# Reading an antibody interface on NAD kinase

The target is NAD kinase (nadK) from Syntrophomonas wolfei subsp. wolfei, the enzyme that phosphorylates NAD to make NADP. The site is a patch of strands and neighbouring loops, where charged and polar side chains lie among hydrophobic ones.

Target sequence: MKIILVNNRFKENTEKKAQEIAGQLSALNVEVIIDNGLDEPYAGTVDFIMVLGGDGTMLRAARRYGQRAIPVLGVNMGTVGFLSNIEINELAEYLPLILREEYSLEARMMLEVAVFQQQSLLTRVFCLNELLLRSNSPRMLSFALEISGQKLEPYRGDGLIVSTTTGSTAYSLSAGGPIADPQLDAFIVTPVASHIINKRPLVVSPEREISLHLLEEREAIIGIDGQIKMDFGAENRVLIKRAPHPLLMVNLKAKPFFTSIDRSLQRQ

Starting antibody Fv: VH: QVQLVESGGGVVQPGRSLRLSCTASGFTFSSYGVHWVRQAPGKGLEWVAAISYEGSNKYYAESVKGRFTISRDNSKNILFLQMDSLRLEDTAVYYCAKDRIYYKGSFYGMDVWGQGTLVTFSS VL: DIQMTQSPSSVSASVGDRVTITCRASQGIKSWLAWYQQKPGKAPKLLIYAASSLQSGVPSRFSGSGSGSDFTLTISSLQPEDFATYYCQQDNYFPLTFGGGTKVEHK

The prefixes H: and L: mark the binder's heavy and light chains, and unprefixed residues belong to the target. Numbering is sequential along each chain and follows no antibody scheme. Every structure and outcome here reflects a computed view of the interface, not a laboratory measurement.

## The tip of CDR-H3 and CDR-L3

The starting design serves as the current lead. Mutant 1 introduces H:K104D and H:G105K in CDR-H3 with L:F94R in CDR-L3, and what we get is no real shift in predicted binding. The old residues make little or no contact. H:K105 now forms a salt bridge with E209 and a backbone hydrogen bond to E146, while H:D104 pairs with R237 and L:R94 grazes G149. However, the aspartate sits near the similarly charged E146, and H:Y103 loses its packing, so gains and costs may cancel. The lead stays.

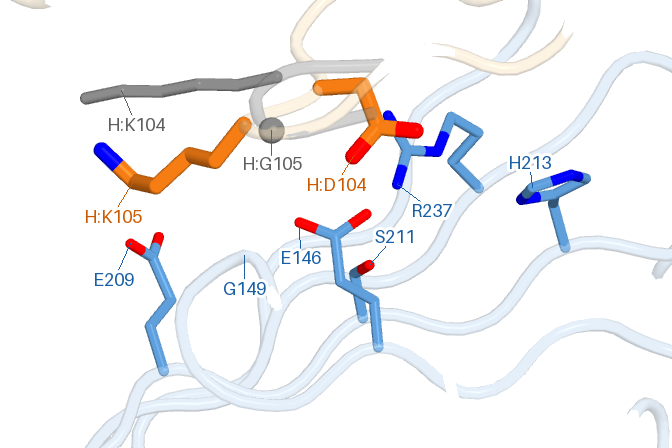
H:K104D and H:G105K near E146, E209 and R237, with old side chains in gray, new ones in orange and target residues in blue. In every panel, a dashed line is a polar contact in that particular model; the text follows the consensus of the predictions, so the two can differ.

Mutant 2 carries only H:G105K and L:F94R, and the computed verdict is detrimental. Neither new side chain holds a steady contact, and H:Y103 leaves S211 and L239. The sole difference from mutant 1 is that H:K104 remains, which suggests that H:K105 cannot settle against E209 with another lysine next door.

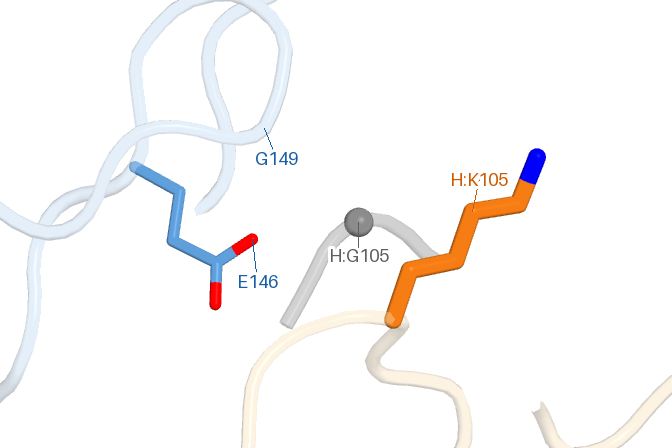
H:G105K shown with E146 and G149.

Mutant 3 pairs H:K104G with H:G105K, and predicted affinity is about that of the current lead. Glycine hardly meets the target, yet H:K105 again reaches E146 and E209, so these contacts do not require an acidic neighbour. Lost CDR-L2 hydrogen bonds to R156 and E216 may offset the gain. Neither substitution is kept.

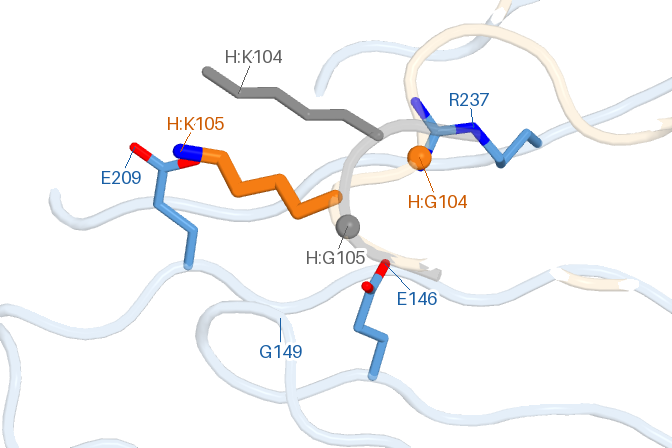
H:K104G and H:G105K among E146, G149, E209 and R237.

Introduce L:F94R alone, as mutant 4 does, and modelled binding improves. Neither phenylalanine nor arginine contacts the target steadily, and a few contacts elsewhere disappear, so the interface offers no clear explanation. The result does point to H:G105K as the liability in mutant 2. Mutant 4 becomes the current lead.

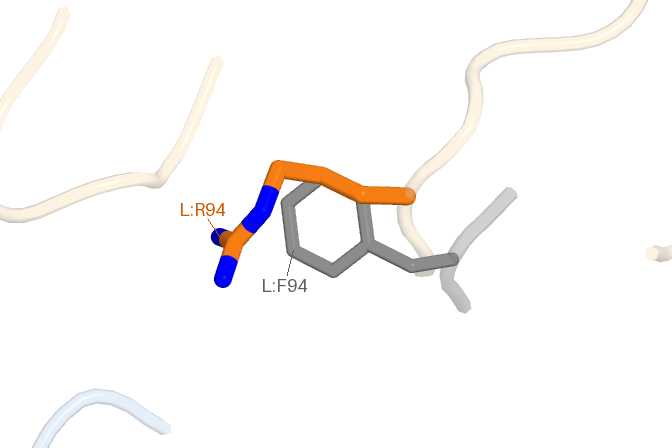
L:F94R, with no target residue near enough to draw.

## CDR-H3 with CDR-L2 and CDR-H2

Mutant 5 adds H:K104D, H:G105K and, in CDR-L2, L:S53K; the predicted verdict is strongly detrimental. In the current lead, H:K104 forms a salt bridge with E209 and L:S53 brushes S142. The mutant cannot be placed reliably, so its contacts are unknown. Only L:S53K separates it from mutant 1, making that lysine the likely cause.

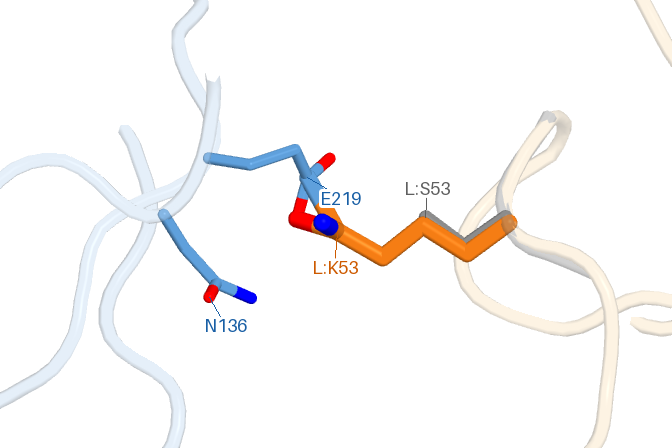
L:S53K with N136 and E219, the previous binder superimposed on the new pose.

Mutant 6 combines H:K104Y with the reversion L:R94F, and expected affinity is probably diminished. Tyrosine gives up the E209 salt bridge for a glancing contact with E146, and H:S106 loses its hydrogen bond to that glutamate. Position L:94 still has no steady partner, but the reversion undoes an earlier gain, so either substitution could contribute.

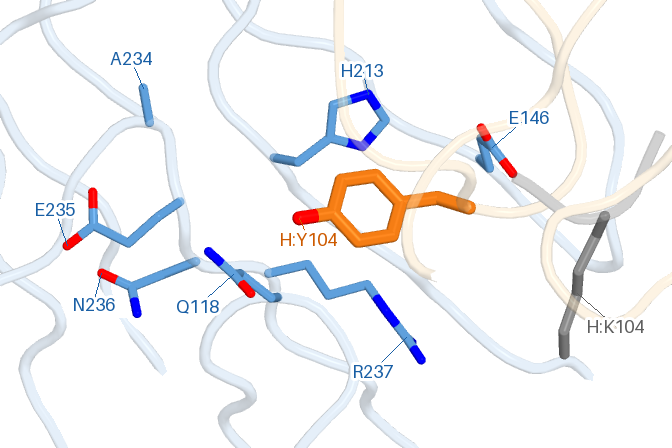
H:K104Y with E146, H213 and R237, the previous binder superimposed on the new pose.

Introduce H:S52Y in CDR-H2 together with H:K104S and H:G105K, and mutant 7 gives an improvement in predicted binding. The E209 salt bridge passes from H:104 to H:105, previously out of contact. Both H:S104 and the backbone of H:K105 hydrogen-bond to E146. Serine plausibly suits this spot because it offers the glutamate a hydroxyl without aspartate's repulsion. Position H:52 has no steady contact before or after, though its contribution is not isolated. All three substitutions enter the current lead.

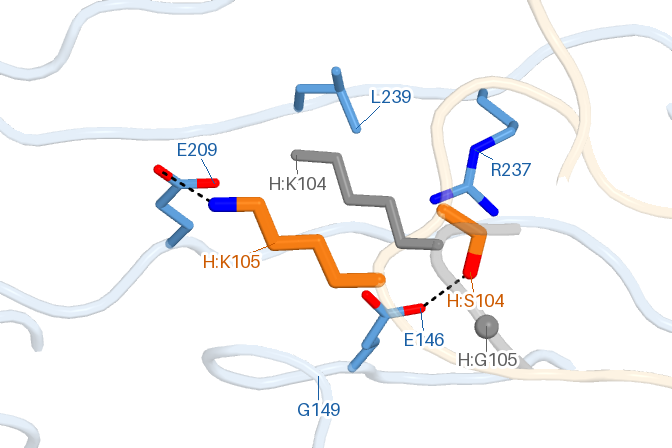
H:K104S and H:G105K among E146, E209 and R237.

Mutant 8 makes H:Y52S and H:Y53D in CDR-H2, and the computed verdict is probably detrimental. Neither tyrosine engages the target steadily, and of their replacements only the aspartate skims Q119. The contacts do not account for the result, and the lead stands.

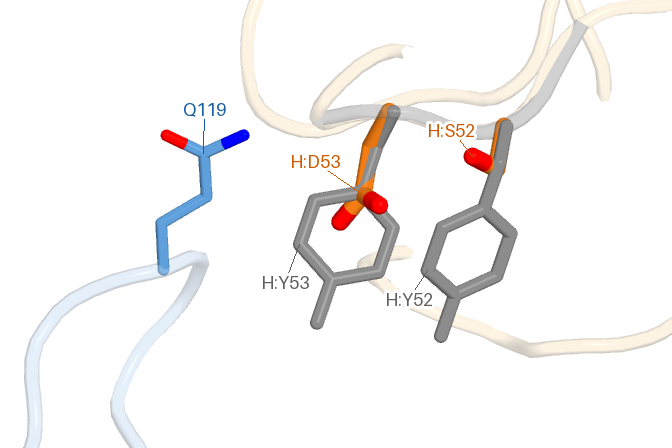
H:Y52S and H:Y53D near Q119, the previous binder superimposed on the new pose.

## Aromatic residues facing F116 and K151

For mutant 9, with H:Y102L, L:W32V and L:R94T, predicted affinity falls far below the current lead. In the lead, H:Y102 of CDR-H3 lies against F116, Q118, Q119 and R237 and makes several hydrogen bonds to the target backbone. L:W32 of CDR-L1 covers A144, K151, P154 and L215 and bonds to the L152 backbone, while L:R94 only grazes G149. The mutant has no dependable placement. Leucine and valine offer less surface and no side-chain hydrogen bonds, a plausible explanation, although the three effects cannot be separated.

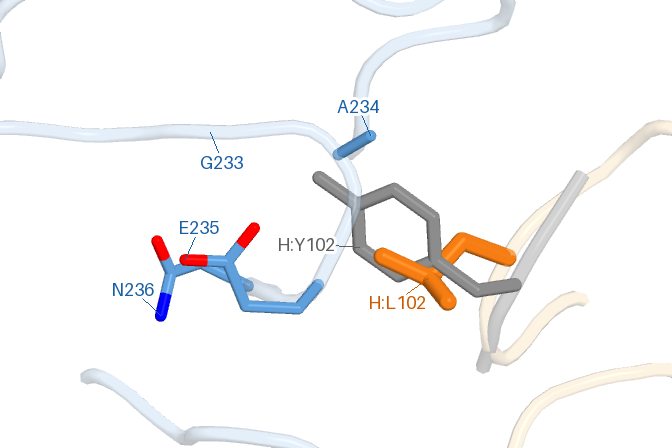
H:Y102L with G233, A234, E235 and N236, the previous binder superimposed on the new pose.

Introduce H:Y52S with the CDR-H3 substitutions H:S106A and H:Y108F, and mutant 10 shows improved modelled binding. Alanine rests against G149 and K151 as serine does. Phenylalanine keeps the packing against K151 and H213 but lacks the hydroxyl that bonds to E146. Position H:52 remains without a partner, and the H:K105 salt bridge drops out, so the contacts leave this gain unexplained. Mutant 10 becomes the current lead.

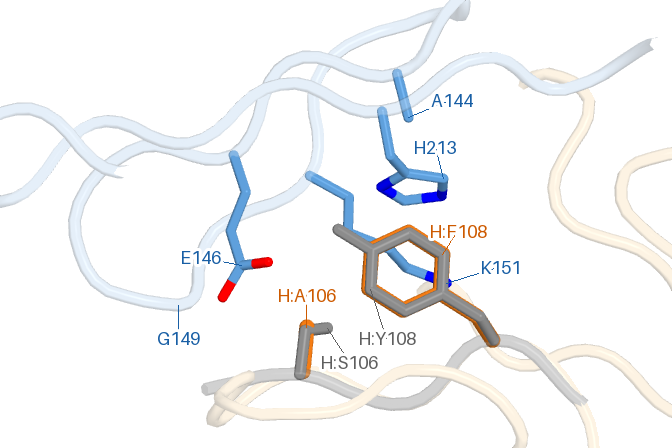
H:S106A and H:Y108F among E146, G149, K151 and H213.

## The surfaces around Q119 and L215

Mutant 11 carries H:S31F in CDR-H1, H:F108Y and L:S53H; the predicted verdict is inconsequential. H:F31 makes fuller contact with Q119 than serine does, and H:Y108 regains the E146 hydrogen bond. L:H53 exchanges serine's bond to the L215 backbone for one to S142 and lies against L215 and E216. Meanwhile H:Y102 loses its Q118 contacts and a bond to R237, perhaps cancelling these additions. The lead is unchanged.

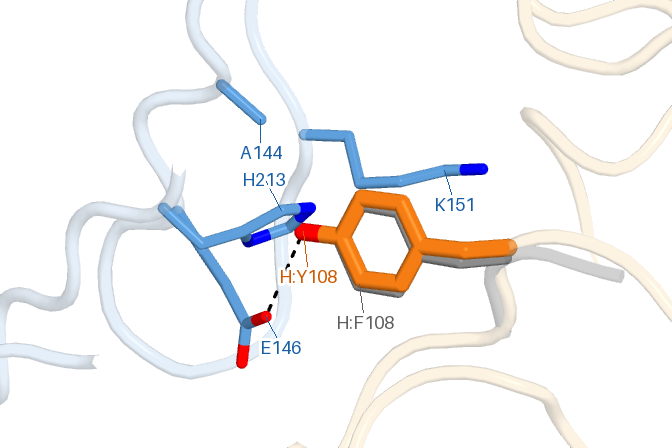
H:F108Y among A144, E146, K151 and H213.

Mutant 12 combines H:Y103I with H:F108Y and L:S53H, and expected affinity is slightly improved over the current lead. Isoleucine keeps tyrosine's contact with F116, gives up Q119 and gains a hydrogen bond from its backbone to R237. H:Y108 again bonds to E146, and L:H53 now bonds to both S142 and E216. This mutant differs from mutant 11 at H:31 as well as H:103, so isoleucine cannot take sole credit. All three substitutions are carried forward.

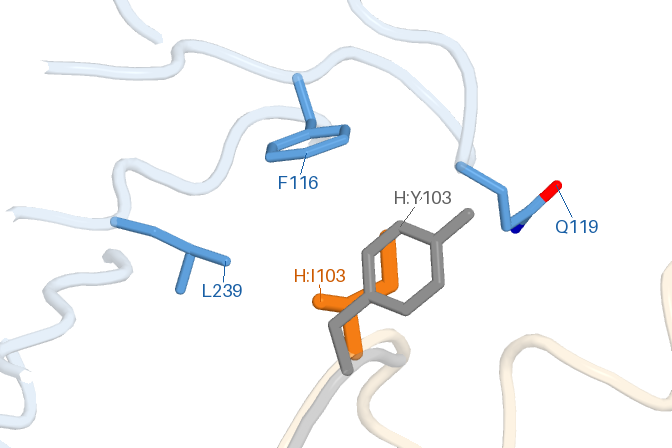
H:Y103I beside F116, Q119 and L239.

Introduce H:K105H and L:H53F, and mutant 13 shows no appreciable shift in computed binding. H:H105 keeps the backbone bond to E146 but loses the E209 salt bridge. L:F53 lies against S142, L215 and E216 without histidine's hydrogen bonds. Those polar contacts may be dispensable, or the two substitutions may compensate for each other. Neither is adopted.

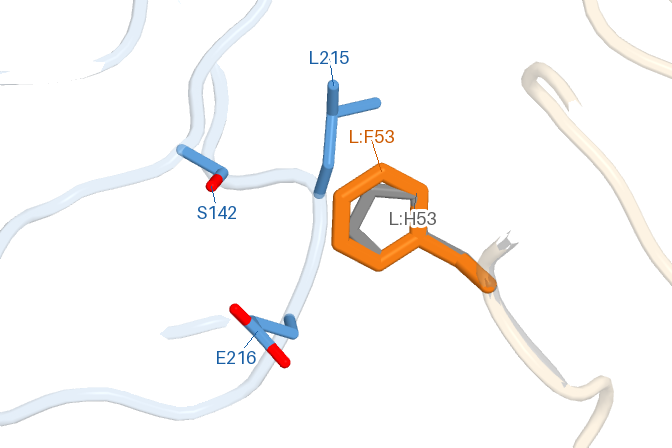
L:H53F beside S142, L215 and E216.

Mutant 14 makes H:I103Y and H:S104P, and the modelled verdict is probably detrimental. Tyrosine recovers Q119 but loses the backbone bond to R237. Proline cannot donate serine's hydrogen bond to E146 and may also constrain the loop. Either substitution could be responsible, and the lead stays.

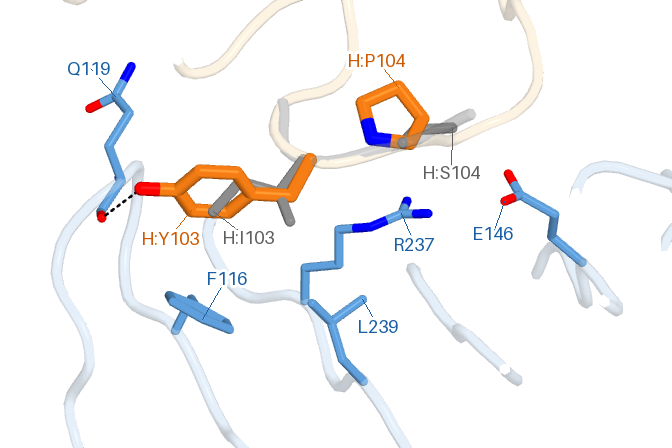
H:I103Y and H:S104P among F116, Q119, E146 and R237.

## The whole interface

The best design overall is mutant 12, predicted to bind far better than the start. It carries H:Y103I, H:K104S, H:G105K, H:S106A, L:S53H and L:F94R.

Final sequence: VH: QVQLVESGGGVVQPGRSLRLSCTASGFTFSSYGVHWVRQAPGKGLEWVAAISYEGSNKYYAESVKGRFTISRDNSKNILFLQMDSLRLEDTAVYYCAKDRIYISKAFYGMDVWGQGTLVTFSS VL: DIQMTQSPSSVSASVGDRVTITCRASQGIKSWLAWYQQKPGKAPKLLIYAASHLQSGVPSRFSGSGSGSDFTLTISSLQPEDFATYYCQQDNYRPLTFGGGTKVEHK

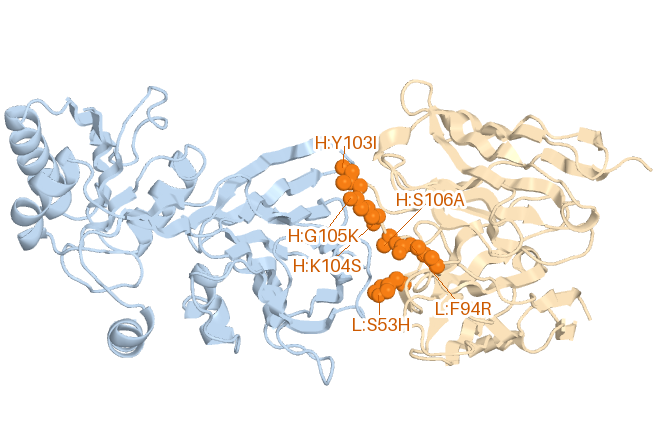
The final complex, with the target in pale blue, the binder in pale orange and side chains that differ from the start as orange spheres.

The predictions favor large aromatics that can also hydrogen-bond at two positions: H:Y102 against F116, Q118 and R237, and L:W32 against A144, K151, P154 and L215. Around them, L:D91 pairs with K151, L:S31 bonds to E153 and H:Y32 bonds to Q119. Either tyrosine or phenylalanine at H:108 supplies a ring against K151 and H213.

Along CDR-H3, the favored pattern is a hydrophobic residue at H:103 facing F116, a small hydrogen-bond donor at H:104 facing E146, and a small residue at H:106. Lysine or histidine at H:105 presents its backbone to E146. In the light chain, a histidine or phenylalanine ring fits at L:53, and arginine is favored at L:94 for reasons the contacts leave unclear.

The predictions argue against lysines at both H:104 and H:105, lysine at L:53, and shrinking H:Y102 and L:W32 together. With less certainty, they also disfavor tyrosine or proline at H:104 and aspartate at H:53, each seen only alongside another substitution.